# Mutating a minibinder against the UPF0102 protein EDC38_1458

The target was EDC38_1458, a UPF0102 family protein from Pseudomonadota, and the binder was a 63-residue minibinder.

Target sequence: MTYNRPASAEAGKAAEQEAERYLTAQGLTVRDRNYRCKAGEIDLVMTDGNALVFVEVRLRRHNGFASAAETVDFRKQQKLIRAAQHYLQRTGLTDRVACRFDVVAFDPRRAAGAPITWLKDAFSAI

Starting binder sequence: MSDLTPEEEHDLFMKKYKEKLKNKPAAQKGLKFFENNRDALLDAGIARDYMRRFRRRFARFLR

A model of the two together, with the target as the first chain:
């Protein structure tokens, strides 16, 4: 619990931690968390073999399964792409690694083993 | 009217748009997403929403 943040921020942080655990169990390795720069922010940066994976974590609300699983809107997508470019430049990886953007969405209405929707390379479709 | 299952609808979507947009590299990348995430999209019940968004994005090439 954070004393300086809304209750929904705590749920978002828990979802990011669960996404990290899930993706690690799938064989990905965490590289960075909550990267922030002037262009935007990235929830998780993971490695999948030789590929760098920028992860957007979405938490479904009780009133809308589709709202968490819906595509990331265009403005958010562009901010995430710009933040990833900043990350690559700062880490010296520009044009040296394969990259993709993944979405992990959680449905809090599902009980044990909370169903996770993992969409690989999600920005290519929209 | 439609008696297609979501699985059949997804598979027909793939066949149709692979051909209709074969000369649009951005669209072919988008179709790869549907191929790679078929089970996740169907299990979550969101495949139709993504197909609708895809058609909207490439609408001017689909007349």
């Amino acid at each position: 619990m954070t004393y300086n943040r809304p209750a929904s921020a705590e749920a978002g942080k828990a979802a990011e931690q669960e996404a990290e655990r899930y993706l690690t169990a799938q064989g990905l390795t965490v590289r960075d968390r909550n990267y922030r720069c002037k262009a935007g922010e990235i929830d998780l940066v993971m490695t999948d073999g030789n590929a760098l994976v920028f992860v957007e974590v979405r938490l479904r609300r009780h009133n809308g399964f589709a709202s968490a699983a819906e595509t990331v809107d265009f403005r958010k997508q562009q901010k995430l792409i710009r933040a990833a470019q900043h990350y690559l430049q700062r880490t010296g990886l520009t044009d040296r690694v394969a990259c993709r953007f993944d979405v992990v969405a959680f449905d809090p209405r599902r009980a044990a083993g909370a169903p996770i929707t993992w969409l690989k390379d999600a920005f290519s479709a929209i | 009217m439609s008696d297609l299952t979501p699985e059949e609808e997804h598979d027909l979507f793939m066949k149709k748009y692979k051909e209709k947009l074969k000369n649009k590299p951005a669209a072919q990348k988008g179709l790869k997403f549907f191929e790679n995430n078929r089970d996740a999209l169907l299990d979550a019940g969101i495949a139709r929403d993504y197909m609708r968004r895809f058609r909207r994005r490439f609408a001017r090439f689909l007349r």

The site comprised the target's C-terminal stretch, from T117 to I126, and neighboring strands, loops and helices, including parts of the segment from R58 to Q77. The binder faced it with its second and third helices.

Every structure and binding outcome described here was computed, and none was measured. Each mutant was built on, and compared with, the best design up to that point, called the working design.

## 1. F54E

Binder F54, in helix 3, only grazed target A125. Glutamate made a much poorer predicted binder. The mutant could not be placed reliably on the target. So light a contact does not explain the loss, although the ring may have supported the binder's own fold.

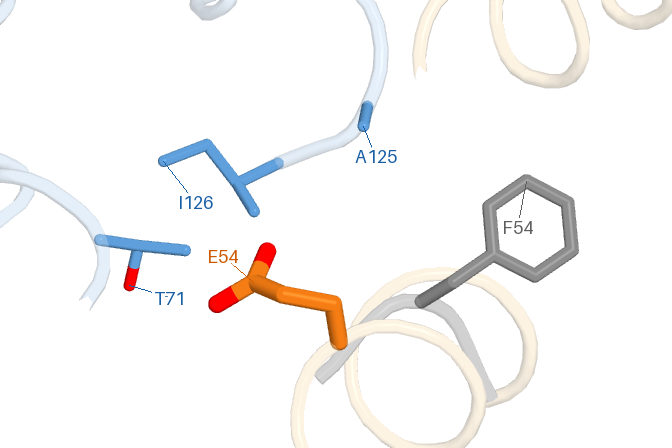
F54E overlaid on the earlier pose near target T71, A125 and I126, with the old side chain gray, the new one orange and target residues blue. The close-ups each come from a single predicted structure, whose polar contacts are dashed; the text goes by what most predictions agree on, which may be fewer bonds.

## 2. A44Y

In helix 2, the binder's small A44 rested against target F65 and T117. The tyrosine mutant underperformed in silico. Its side chain touched target R60, A105, D107 and T117 and hydrogen-bonded to the D107 backbone, but no longer met F65. Despite these new contacts, a large, rigid ring may have fitted awkwardly here.

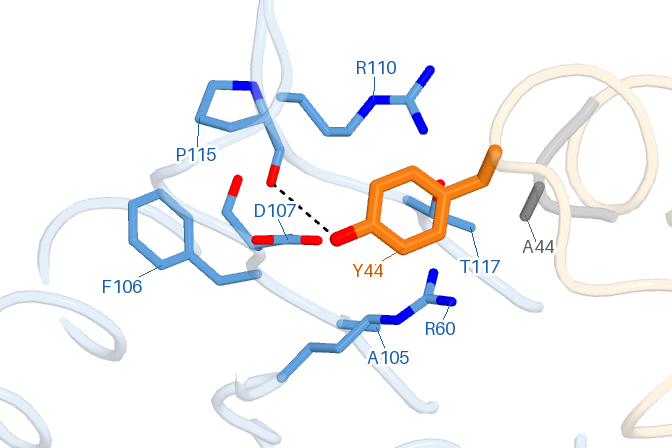
A44Y with target R60, A105, D107 and T117.

## 3. N37D

Binder N37, in helix 2, lay against target L119 and K120 and hydrogen-bonded to the K120 backbone. The predicted effect of aspartate was strongly negative, and no dependable binding geometry emerged. Aspartate resembles asparagine in shape but lacks its amide donor, so it probably could not satisfy a backbone carbonyl.

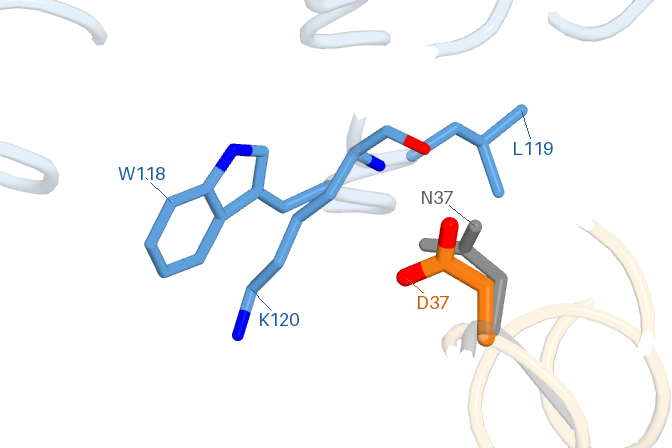
N37D overlaid on the earlier pose, beside target W118, L119 and K120.

## 4. Y50Q

Binder Y50 reached from helix 3 to target T71 and L119. Glutamine was expected to hurt binding considerably. It made a hydrogen bond to T71 but left L119, suggesting that a flexible polar side chain could not replace tyrosine's fit against the leucine.

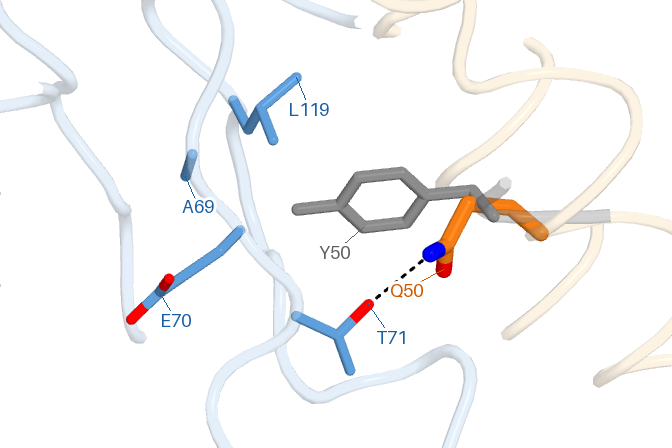
Y50Q with target A69, E70, T71 and L119.

## 5. F54Q

This mutant returned to binder F54 and its faint contact with target A125, substituting a neutral amide. It underperformed badly in silico, with its placement uncertain. Since glutamate and glutamine fared alike, losing the hydrophobic ring seemed a likelier cause than gaining a charge.

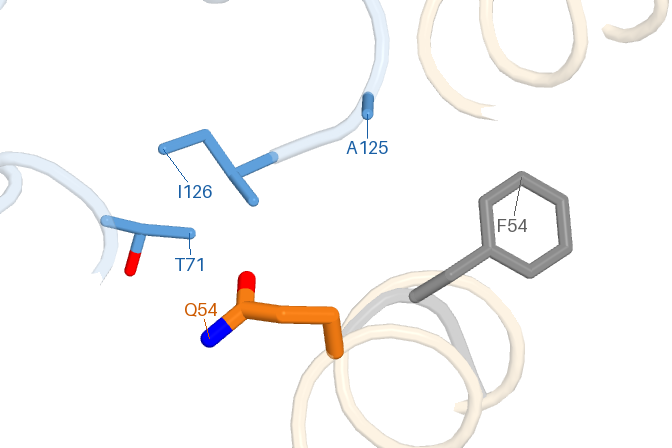
F54Q overlaid on the earlier pose, near target T71, A125 and I126.

## 6. I46E

Binder I46, in helix 3, made nonpolar contact with target F65 and A69. Glutamate gave a better predicted binder, and this mutant became the working design.

The pose shifted. E46 formed a salt bridge with target R58, leaned on R60 and hydrogen-bonded to the R61 backbone. Elsewhere, binder F54 settled against target A125 and binder R56 paired with target E70, although binder R53 came near the like-charged target R61. The carboxylate probably suited this arginine-rich patch, with the repositioning perhaps contributing too.

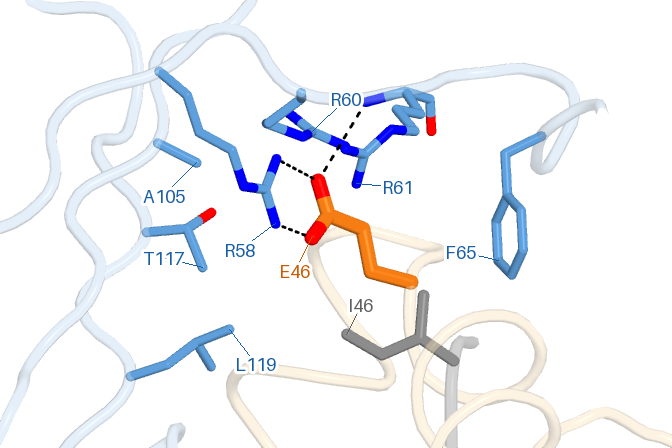
I46E with target R58, R60, R61 and F65.

## 7. G30R

Binder G30, in helix 2, barely brushed target S124 and A125. The predicted effect of arginine was severely negative, and the complex had no trustworthy arrangement. Glycine may have allowed a close approach that left no room for a long side chain.

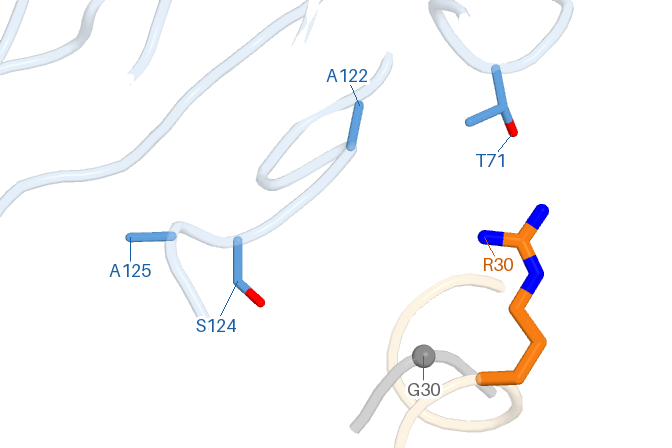
G30R with target T71, A122, S124 and A125.

## 8. L41A

Binder L41, also in helix 2, sat against target L119. The alanine mutant was a far poorer predicted binder and could not be positioned with confidence. Shortening the side chain probably left a gap in the hydrophobic packing around L119.

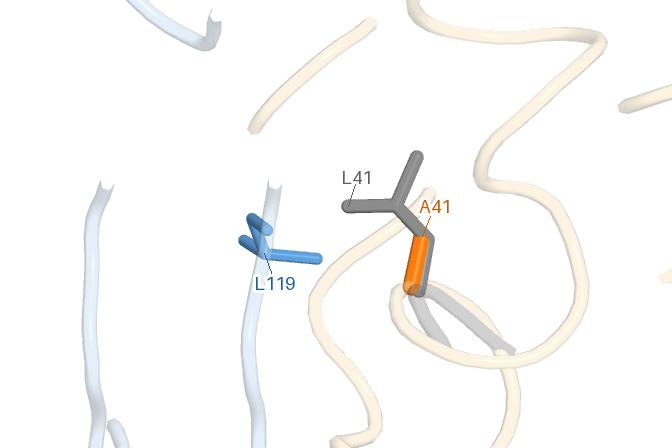
L41A overlaid on the earlier pose, next to target L119.

## 9. R52L

In the working design, binder R52 extended from helix 3 to target F65. Leucine was expected to hurt. It kept no consistent contact with the target, perhaps because it lacked arginine's reach. Binder E46 gained a salt bridge to target R60, and binder R53 was no longer close to target R61, but these changes apparently did not compensate.

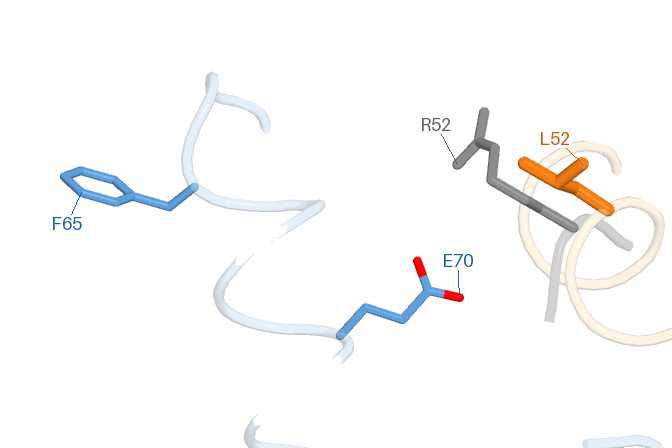
R52L with target F65 and E70.

## 10. A44L

In the shifted pose, binder A44 touched target R60 and T117, with its backbone hydrogen-bonded to R60. The leucine mutant outperformed the working design in silico and replaced it, carrying E46 forward.

L44 preserved those interactions and also reached target A105. A medium-sized aliphatic side chain plausibly filled space that alanine left empty, without tyrosine's rigid bulk, though tyrosine had been tried before the pose moved.

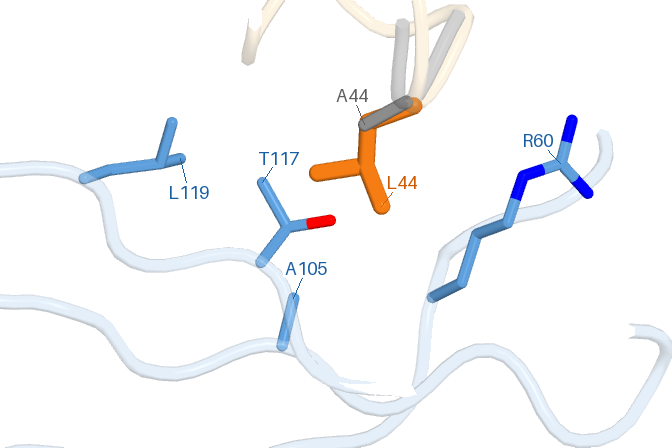
A44L with target R60, A105, T117 and L119.

## 11. F34M

Binder F34, in helix 2, lay against target A125. Methionine made a much poorer predicted binder, with no well-defined position on the target. Although also hydrophobic, its flexible chain may not have reproduced the fit of the phenyl ring.

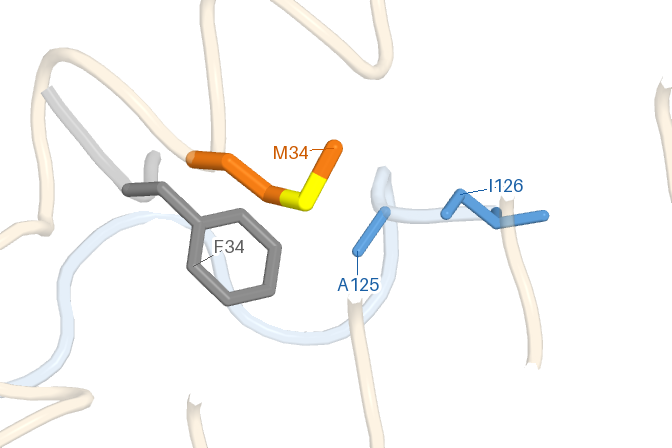
F34M with target A125 and I126.

## 12. D49R

Binder D49, in helix 3, contacted target G64. Reversing its charge was expected to hurt greatly, and the modelled docking became unreliable. The G64 contact alone offers little explanation, but a bulky cation may have been unwelcome near the target's R60 and R61 loop.

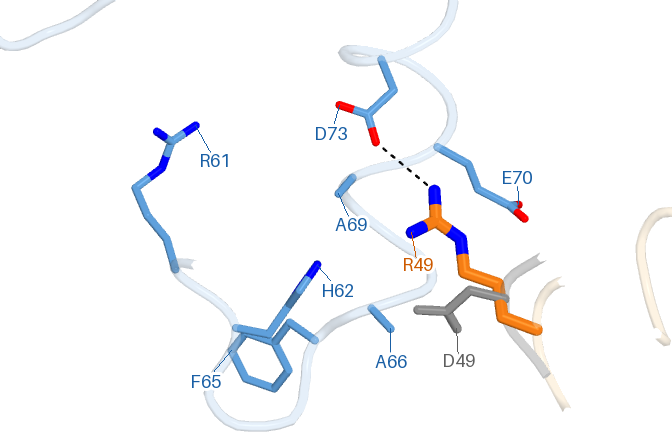
D49R with target R61, H62, F65 and E70.

## 13. R53I

Binder R53, in helix 3, now lay along target E70 and I126 and hydrogen-bonded to Q77. The isoleucine mutant underperformed by a wide margin in silico. I53 retained only I126. Binder F33 also lost target L119 and K120, and binder Y50 lost its hydrogen bond to target R58. Arginine's length and polar tip may therefore have steadied the wider interface.

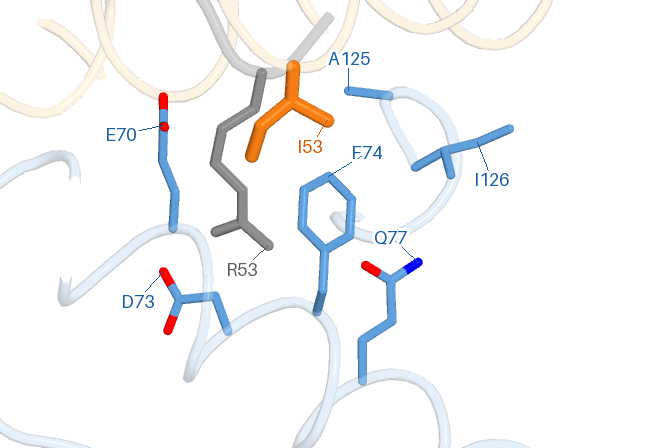
R53I with target E70, Q77 and I126.

## 14. Y50F

In the working design, binder Y50 hydrogen-bonded to target R58 and nestled against L119 and I126. Removing its hydroxyl had a large negative predicted effect. F50 kept both nonpolar contacts, but the R58 bond disappeared, as did the bond from binder E46 to the target's R61 backbone. Together with Y50Q, this suggested that the position needed both ring and hydroxyl.

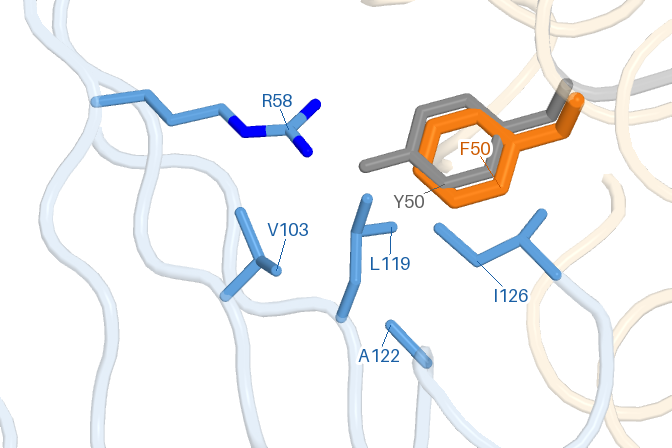
Y50F with target R58, L119 and I126.

## 15. F34Y

Here a hydroxyl was added to binder F34, the ring resting on target A125. The result was a far poorer predicted binder whose placement remained unresolved. With methionine also disfavored, this position seemed to need phenylalanine's particular shape and nonpolar character, although the A125 contact does not establish why.

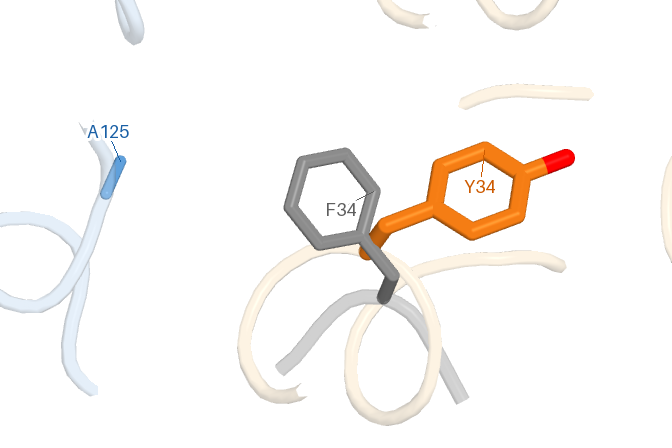
F34Y beside target A125.

## 16. L44D

Binder L44 touched target R60, A105 and T117, with a backbone hydrogen bond to R60. Aspartate was expected to hurt substantially, and no convincing complex formed in the prediction. Despite the nearby arginine, a short carboxylate probably paid a desolvation cost in space better filled by leucine.

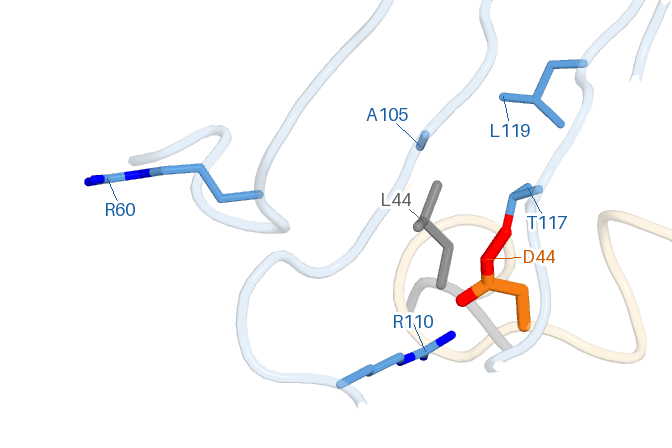
L44D with target R60, A105, R110 and T117.

## 17. F33I

Binder F33, in helix 2, spread across target L119, K120, D121, A122 and A125. The isoleucine mutant underperformed heavily in silico, leaving its orientation in doubt. A smaller, branched side chain probably could not cover the same broad surface.

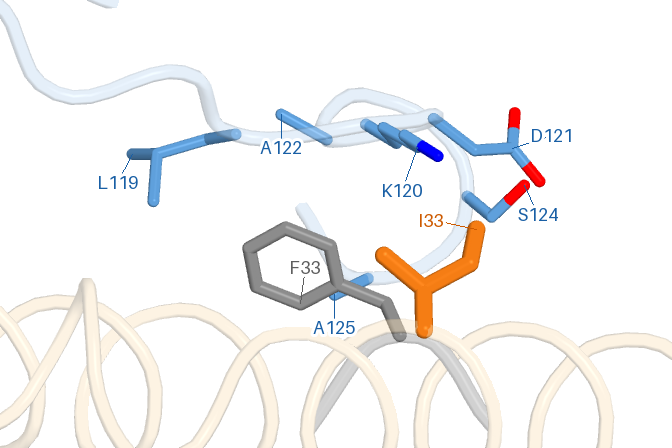
F33I overlaid on the earlier pose, with target L119, K120, D121, A122 and A125.

## The final design

The best design overall was A44L/I46E. It was a much better predicted binder than the starting design, and its interface was modelled with confidence.

Final binder sequence: MSDLTPEEEHDLFMKKYKEKLKNKPAAQKGLKFFENNRDALLDLGEARDYMRRFRRRFARFLR

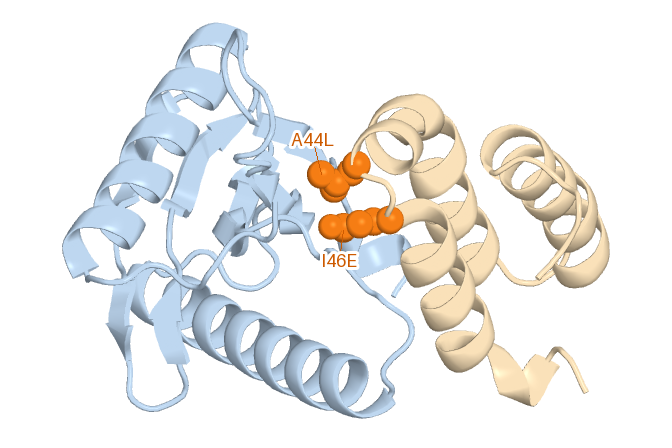
The final complex, with the target pale blue, the binder pale orange and the side chains changed by A44L/I46E as orange spheres.

## What this target wants from a binder

Along the target's C-terminal stretch, the predictions favored close-fitting hydrophobic side chains: binder F33 across target L119 to A125, L41 against L119, and F34 and F54 at A125. They also favored glycine at binder position 30 and asparagine at 37, whose amide could bond to the target's K120 backbone.

At the target's arginine-rich patch, the preferred binder residues were glutamate at 46 to pair with R58, tyrosine at 50 to join that polar network to L119 and I126, and aspartate at 49. Binder position 44 did best with leucine against target R60, A105 and T117.

Near target E70, the predictions favored long, basic side chains. In the final model, binder R52 and R56 formed salt bridges with E70, while R53 reached target Q77. Binder R57 hydrogen-bonded to the target's C-terminal backbone, although neither it nor R56 was mutated.

The predictions argued against acids at binder positions 37, 44 and 54, arginine at 30 and 49, a tyrosine at 44, a shortened L41, and aliphatic replacements for R52 and R53. Even conservative swaps of the aromatics at 34 and 50 were disfavored, so hydrophobicity alone appeared insufficient without the matching shape and hydrogen bonds.